Q: The target is an SprT-like domain-containing protein from the Parcubacteria group.

Target sequence: MIKYRYNLIKDLKNHIDVLMSLRELKKLPVTIHYPNPWETLKLIFIRPKIDYQCDKDITCYWKSAGTGGSYFPPDEIYVCPRETSYTVEEIVKHEIIHLEHEHEVQGMTHEEKEAYIISKENS

Starting binder: MTIEEALAVFRRAKARVNSGDESRPDDEEEEAIVLLLYLALINGDEDKIREVGKYYRKFFGPRY

Modelled complex:
Amino acid sequence: MIKYRYNLIKDLKNHIDVLMSLRELKKLPVTIHYPNPWETLKLIFIRPKIDYQCDKDITCYWKSAGTGGSYFPPDEIYVCPRETSYTVEEIVKHEIIHLEHEHEVQGMTHEEKEAYIISKENS
Amino acid sequence: MTIEEALAVFRRAKARVNSGDESRPDDEEEEAIVLLLYLALINGDEDKIREVGKYYRKFFGPRY
Repeated sequence: MIKYRYNLIKDLKNHIDVLMSLRELKKLPVTIHYPNPWETLKLIFIRPKIDYQCDKDITCYWKSAGTGGSYFPPDEIYVCPRETSYTVEEIVKHEIIHLEHEHEVQGMTHEEKEAYIISKENS
Repeated sequence: MTIEEALAVFRRAKARVNSGDESRPDDEEEEAIVLLLYLALINGDEDKIREVGKYYRKFFGPRY
């Protein structure tokens, strides 16, 4: 079962990680979308239609900054609902598949891991 | 949590770490560290970024 939640502290940690990464890299070409207060309020009420069946109890936390999705084993995913390259459903499925296969990708590079997960999405 | 409360909680967390108790922060300490660092980052307060960021990276740093 997938539960959808918003937690301000978890969202702020995501903001912090992005801001600190930008400071360390001294790179500015990456545009980070920061929501206005109205968009943050909307995050509480987002409920996507997901036809992907999941046996685990997973919590999806909405995030307001950073890339479209991430995961935190064993049972958390983080999704930015304003991602425009992928639907929210596609992002949620992708991150759940990461959680399901975490034990199989130990030791892989980021690129190897993503390719492996994409192969599992297509099977 | 107010800024004054967050500062008080952070001072206690610093004191316990300095005394050798480096256990992972409880929810109250985590909230304080996160709020203070976020505010320092958006305000460009370099001294606070450095000071609070040290504890943030210590306890919540890179995920493996």

A: All structures and outcomes here are computed predictions, untested by experiment.

Q: What does Y56F do in the binder's third helix?

A: It is expected to help, and the variant becomes the incumbent, the best design so far. Tyr56 packs against the target's Lys13 and Ile16 and hydrogen-bonds to its Asp17. Phenylalanine keeps the packing but lacks the hydroxyl for that bond. The pose shifts: binder Arg24 reaches target Phe72 and Glu76, and binder Glu30 pairs with target Lys10. The benefit may come from this repositioning.

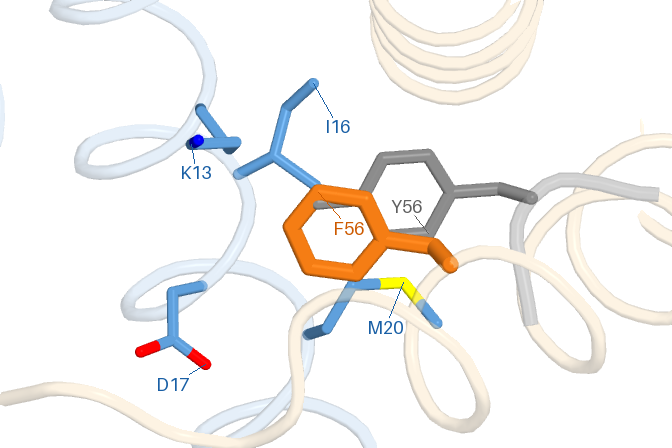
Y56F beside target Lys13, Ile16, Asp17 and Met20, with the old side chain gray, the new one orange and target residues blue. Throughout, dashed lines are the polar contacts of just the one model drawn; only those that persist from model to model count as bonds in the text.

Q: And E46L, in the same helix?

A: That is expected to hurt badly, so the incumbent stands. Binder Glu46 forms a salt bridge with target Arg23, which uncharged leucine cannot do. The variant has no reliable placement on the target, suggesting that this charge pair helps anchor the binder.

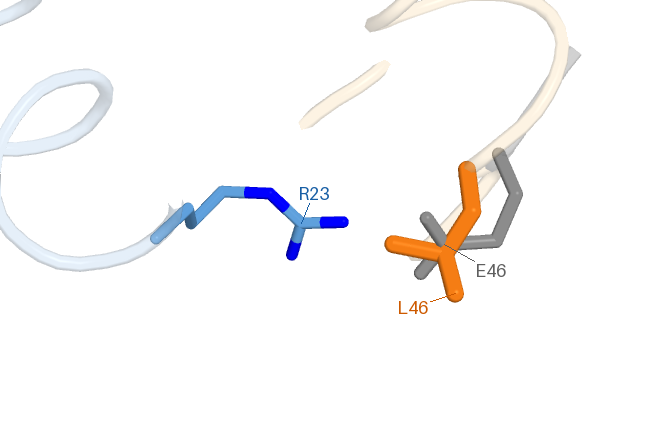
E46L laid onto the incumbent's pose, near target Arg23.

Q: How does I3V+K48M+Y64S fare?

A: It is expected to hurt and is dropped. Binder positions 3 and 48 have no lasting target contact before or after. The terminal Tyr64 hydrogen-bonds to target Ser21 and rests against Leu28, Pro29, Ile32 and Thr67, whereas little serine only grazes another patch, around target Tyr71 and His110. Losing the ring's packing could contribute, but its effect is not isolated.

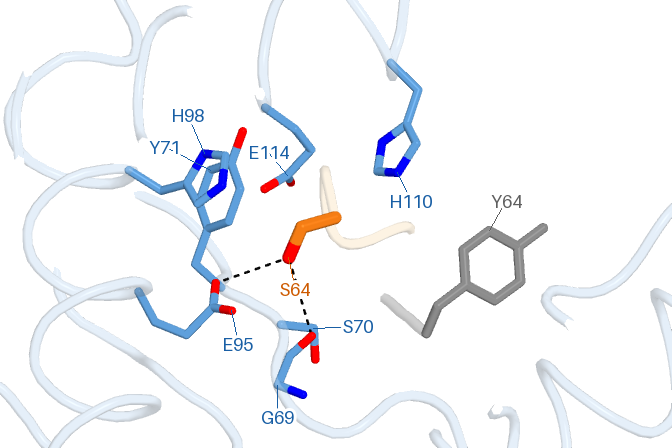
Y64S near target Ser70, Tyr71, His98 and His110, with the old binder laid onto the new pose.

Q: What about N18D+G53S+Y64S?

A: This variant is also expected to hurt and is not kept. Binder position 18 stays off the interface, and position 53 just brushes target Met20 as either glycine or serine. Ser64 finds no stable contact to replace the tyrosine's, the most visible loss among these mutations.

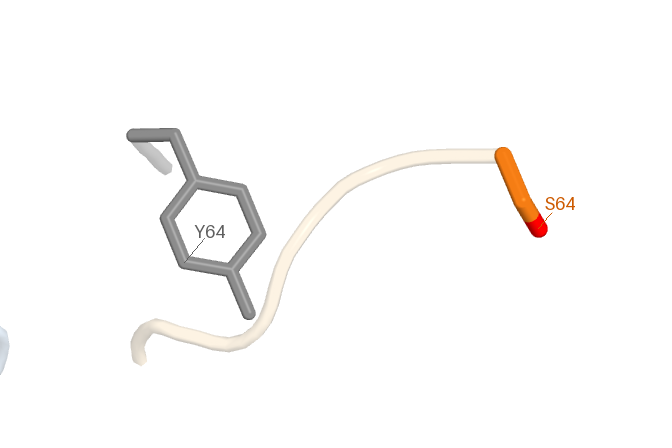
Y64S with the old binder laid onto the new pose and no target residue close enough to draw.

Q: And I33T+R63K+Y64S?

A: The combination is expected to hurt, leaving the incumbent in place. Neither residue at binder position 33 engages the target. In the tail, Arg63 sits near the like-charged target Lys13, but also makes a backbone hydrogen bond to Asp17 and packs on Phe72. Lys63 only skims target Tyr71 and Lys113, and Ser64 holds nothing, so the tail seems to lose its grip.

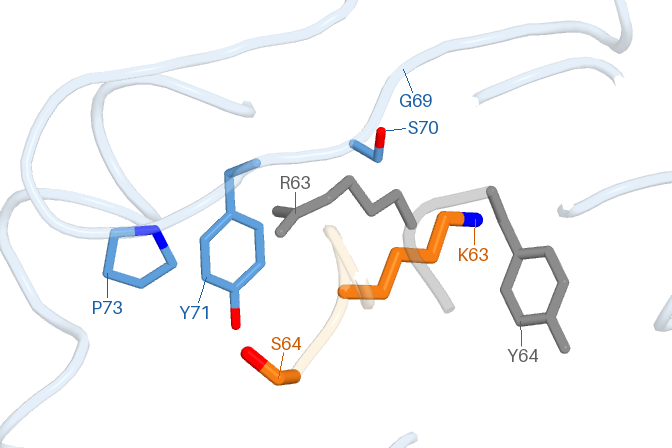
R63K and Y64S near target Ser70, Tyr71 and Pro73, with the old binder laid onto the new pose.

Q: What happens with E46W?

A: It is expected to hurt severely and is discarded, with no dependable pose. Tryptophan can stack against arginine, but it cannot supply Glu46's salt bridge to target Arg23. Since leucine fares similarly, the missing negative charge is a likelier explanation than size.

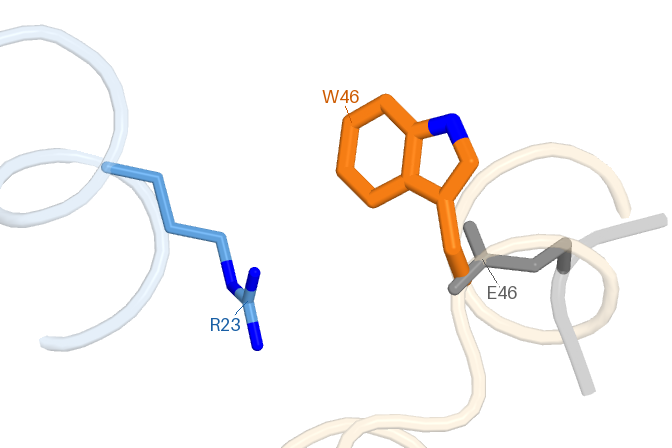
E46W beside target Arg23.

Q: How about Y38L+L41Q+F56M?

A: Expect it to hurt greatly; the incumbent stays. Binder Tyr38 and Leu41, in the second helix, join Phe56 around target Ile16 and between them also cover Leu12, Lys13, Leu19 and Met20. The variant removes the aromatic rings and brings a polar amide to this largely greasy surface. That plausibly explains why no clear pose emerges, though the mutations cannot be judged separately.

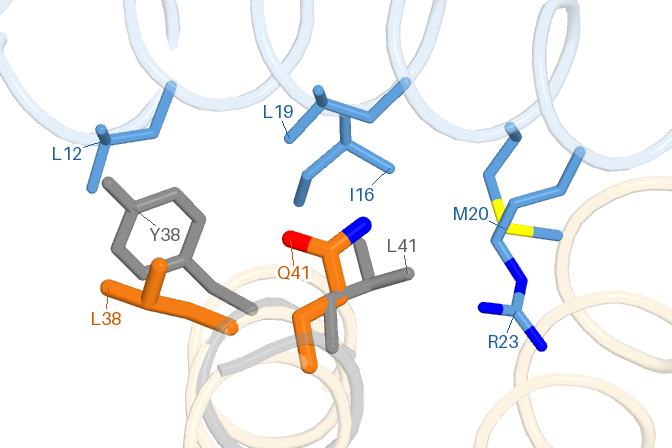
L41Q and Y38L laid onto the incumbent's pose, near target Leu12, Ile16, Leu19 and Met20.

Q: What comes of L41V+I49Y+F60D?

A: It is expected to hurt a great deal and is set aside, its position on the target uncertain. Valine shortens the binder's reach toward target Ile16, Leu19 and Met20. Tyrosine adds bulk where binder Ile49 meets Met20, and aspartate removes the ring that binder Phe60 lays against target Lys13. Any of these could spoil the fit.

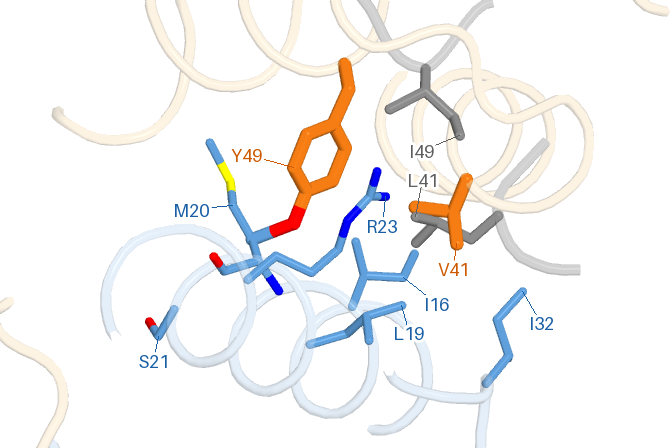
L41V and I49Y near target Ile16, Leu19, Met20 and Arg23.

Q: And L35Y+R57M+R63Q?

A: This is expected to hurt heavily, and it is not carried forward. Binder Leu35 packs on target Ile9, while binder Arg57 makes salt bridges with target Asp17 and Glu24 and a hydrogen bond to Ser21. Methionine cannot form those bridges, tyrosine may crowd Ile9, and glutamine alters the tail where Arg63 meets target Phe72. With no trustworthy pose, the cause stays open.

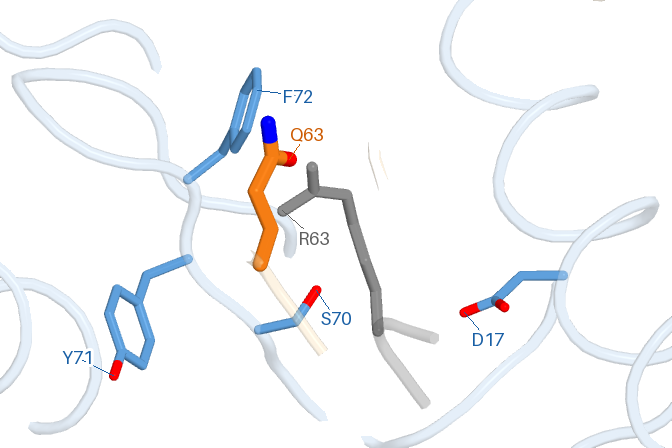
R63Q laid onto the incumbent's pose, near target Asp17, Ser70, Tyr71 and Phe72.

Q: What does G61Q+R63K+Y64S give?

A: It is expected to help and takes over as the incumbent. Binder Gly61 hardly reaches target Asp17, but glutamine hydrogen-bonds to it. Lys63 leaves Arg63's unfavorable spot near target Lys13, pairs backbone to backbone with Tyr71 on a target strand, packs on Tyr71 and Pro73, and forms a salt bridge with Glu102. Ser64 gives up the tyrosine's patch for a backbone hydrogen bond to target Lys113. Binder Phe60 trades its packing on target Lys13 for a backbone hydrogen bond.

R63K and Y64S are expected to hurt alongside I33T, so context matters. Gln61 may steer the tail into place, but no variant tests it alone.

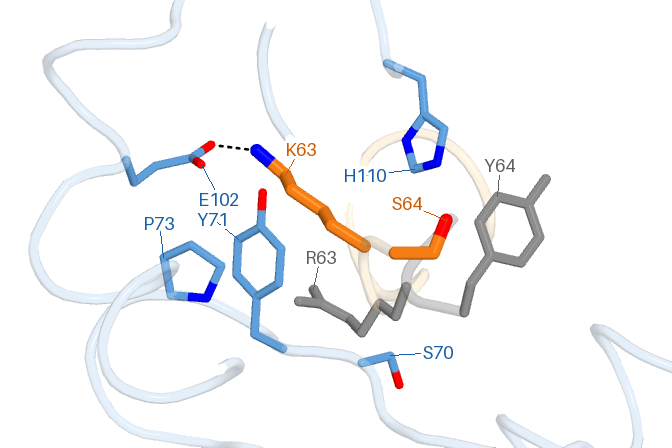
R63K and Y64S near target Tyr71, Pro73, Glu102 and His110, with the old binder laid onto the new pose.

Q: What about K63N on that design?

A: It is expected to hurt sharply, so the binder keeps Lys63. Asparagine retains the backbone pairing and packing with target Tyr71 but loses Pro73 and the salt bridge to Glu102. Binder Pro62 also comes off target Lys13. This single mutation suggests that backbone pairing is not enough, and that lysine's length and positive charge matter in this tail arrangement.

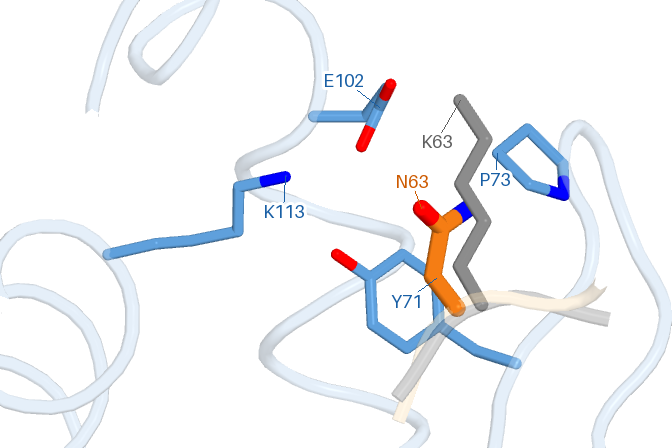
K63N near target Tyr71, Pro73, Glu102 and Lys113.

Q: How does E30D+R57K+P62D do?

A: The variant is expected to hurt substantially and is rejected, having no settled pose. Binder Glu30 bridges to target Lys10 and Lys13, Arg57 now lies on target Met20, and Pro62 packs against target Lys13 and Tyr78. Aspartate at 30 and lysine at 57 preserve charge but shorten reach, while Asp62 loosens the backbone and brings a negative charge near target Asp17. Each could contribute.

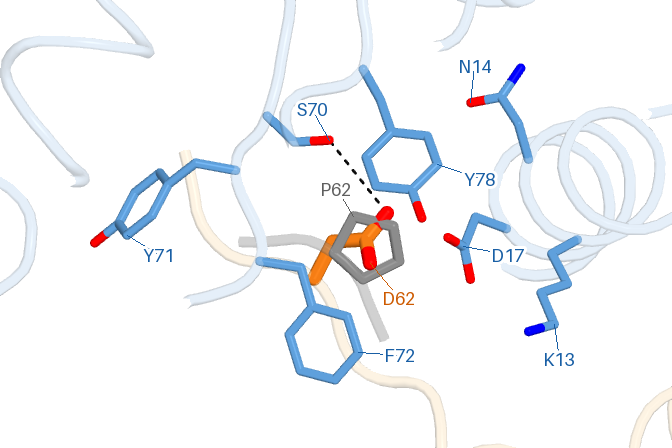
P62D near target Lys13, Asp17, Phe72 and Tyr78.

Q: And E29Q+D47E+K54P?

A: This one is expected to help, making it the new incumbent. None of these binder positions holds a consistent target contact before or after, and binder Glu30 even loses its packing on target Lys13 while keeping the salt bridge. The contacts do not explain the gain. Proline usually disturbs helices, so Pro54 might reshape the third helix, but that is conjecture.

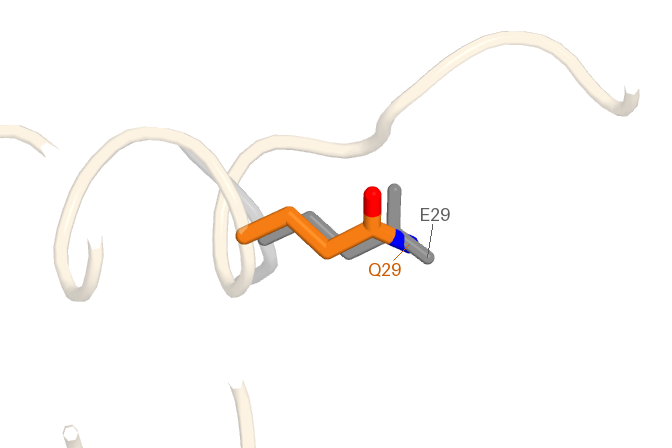
E29Q, with no target residue close enough to draw.

Q: What is the outcome for E30V+R57K+P62T?

A: It is expected to hurt markedly, and the incumbent holds. Binder Val30 cannot pair with target Lys10 and Lys13 and merely grazes Ile9. Lys57 still lies on target Met20 but loses the salt bridge that Arg57 makes with target Glu24 in this incumbent. Thr62 abandons proline's packing on target Lys13, Asp17 and Tyr78. Losses spread so widely probably add up.

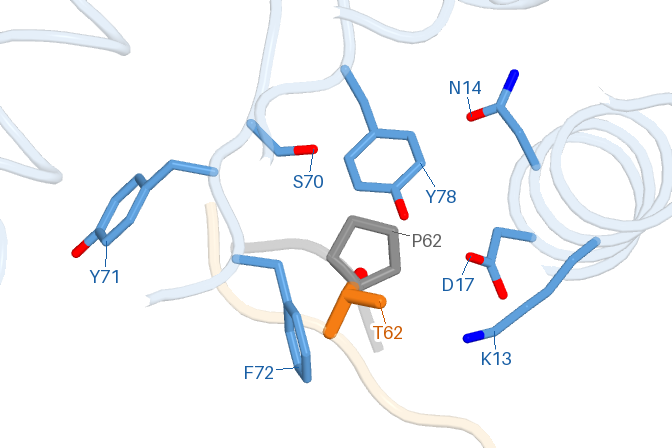
P62T near target Lys13, Asp17, Phe72 and Tyr78.

Q: How about L35V+Y38T+L41F?

A: These mutations together are expected to hurt and are not adopted. Binder Val35 scarcely reaches target Ile9. Thr38 only brushes target Leu12 and Ile16, where tyrosine covers both along with His15. Phe41 keeps target Leu19 and Met20 but loses Ile16. Binder Arg24 gains contacts with target Phe72 and Pro73, apparently too little to offset the thinner hydrophobic packing.

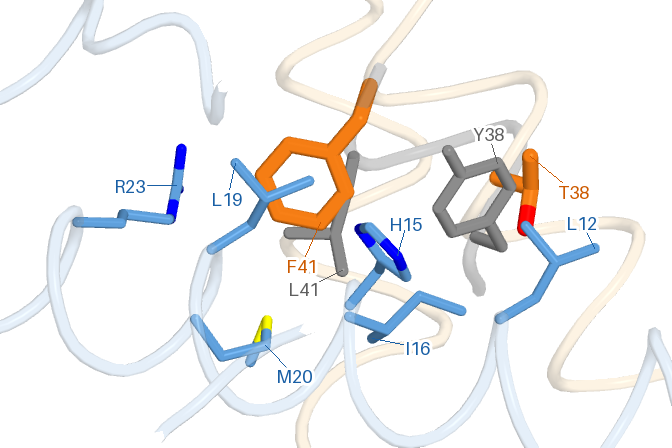
L41F and Y38T near target Leu12, His15, Ile16, Leu19 and Met20.

Q: What does V34I+I49V+F59T do?

A: It is expected to hurt considerably, so the incumbent remains. Binder Val34 nestles among target Ile9, Leu12, Lys13 and Ile16; the larger isoleucine loses Ile9. Val49 packs on target Arg23 as Ile49 does, and Thr59 gives up a faint touch on target Phe72. The pose moves, and binder Leu37 leaves target Met20. Crowding at 34 is one possible cause, though it is not isolated.

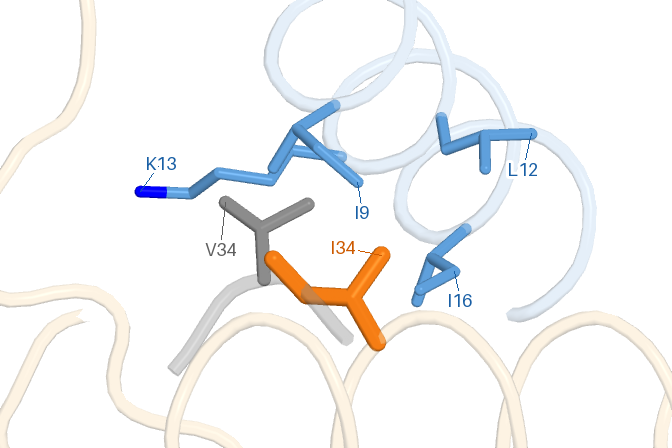
V34I among target Ile9, Leu12, Lys13 and Ile16.

Q: And Y38L+P62H+K63H?

A: It is expected to hurt badly and is passed over, with no credible placement. Leucine removes the binder's ring from target Leu12, His15 and Ile16. His62 replaces the rigid proline beside target Tyr78, and His63, short and mostly neutral, is a poor partner for target Glu102. That fits the K63N result, although all three mutations may share the cost.

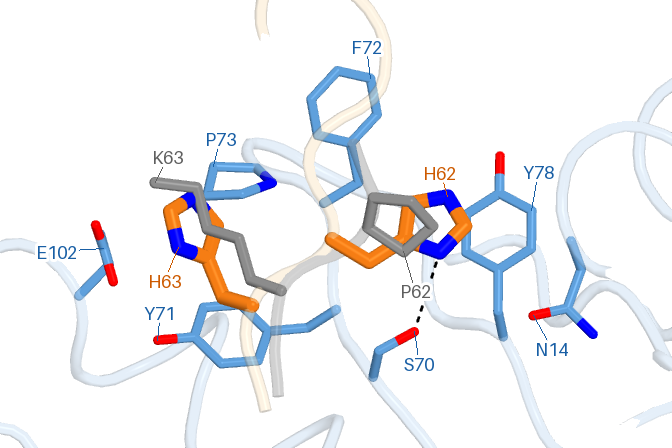
P62H and K63H near target Tyr71, Pro73, Tyr78 and Glu102.

Q: What about E51L?

A: It is expected to make little difference, and the incumbent is retained. Binder position 51, in the third helix, has no regular target contact as either residue. Elsewhere, binder Glu30 gains packing on target Lys13, while Leu37 and Pro62 lose target Met20 and Asp17 respectively, with no clear net effect.

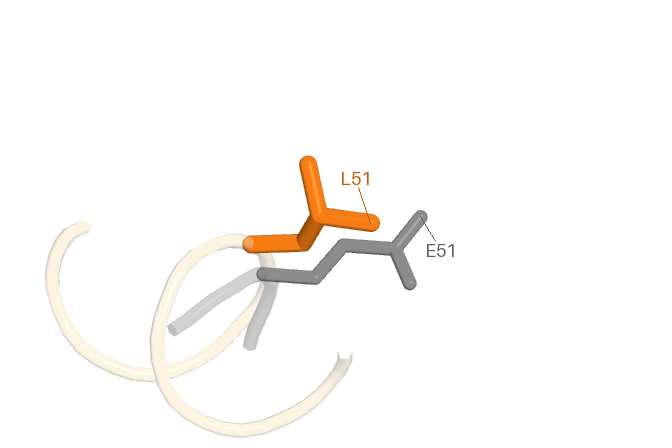
E51L, with no target residue close enough to draw.

Q: Which design comes out best overall?

A: The one carrying Y56F, G61Q+R63K+Y64S and E29Q+D47E+K54P. It is predicted to be far better than the start, with a confidently modelled interface.

Final binder: MTIEEALAVFRRAKARVNSGDESRPDDEQEEAIVLLLYLALINGDEEKIREVGPYFRKFFQPKS

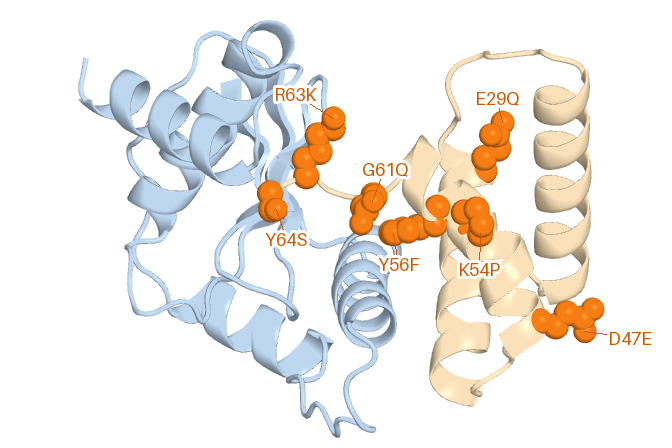
The whole final complex, with the target pale blue, the binder pale orange and side chains that differ from the start as orange spheres.

Q: What does this target want from a binder?

A: The predictions favor close hydrophobic cover of the target helix bearing Ile9, Leu12, Ile16, Leu19 and Met20. The binder supplies it with a compact Val34, leucines at 35, 37 and 41, and rings at 38 and 56, where phenylalanine is preferred to tyrosine.

Around that core they favor long, oppositely charged partners: binder Glu46 for target Arg23, Glu30 for target Lys10 and Lys13, and Arg57 for target Glu24. In the tail, they favor Gln61 bonding to target Asp17, Pro62 against target Tyr78, and Lys63 running along target Tyr71 to reach Glu102. Ser64 is favored only as part of that tail.

The clearest things to avoid, each shown by a single mutation, are a hydrophobic residue at binder position 46 and a short, neutral one at 63. Shrinking the core side chains, making them polar or replacing Pro62 also looks unfavorable, though that evidence comes only from combined mutations.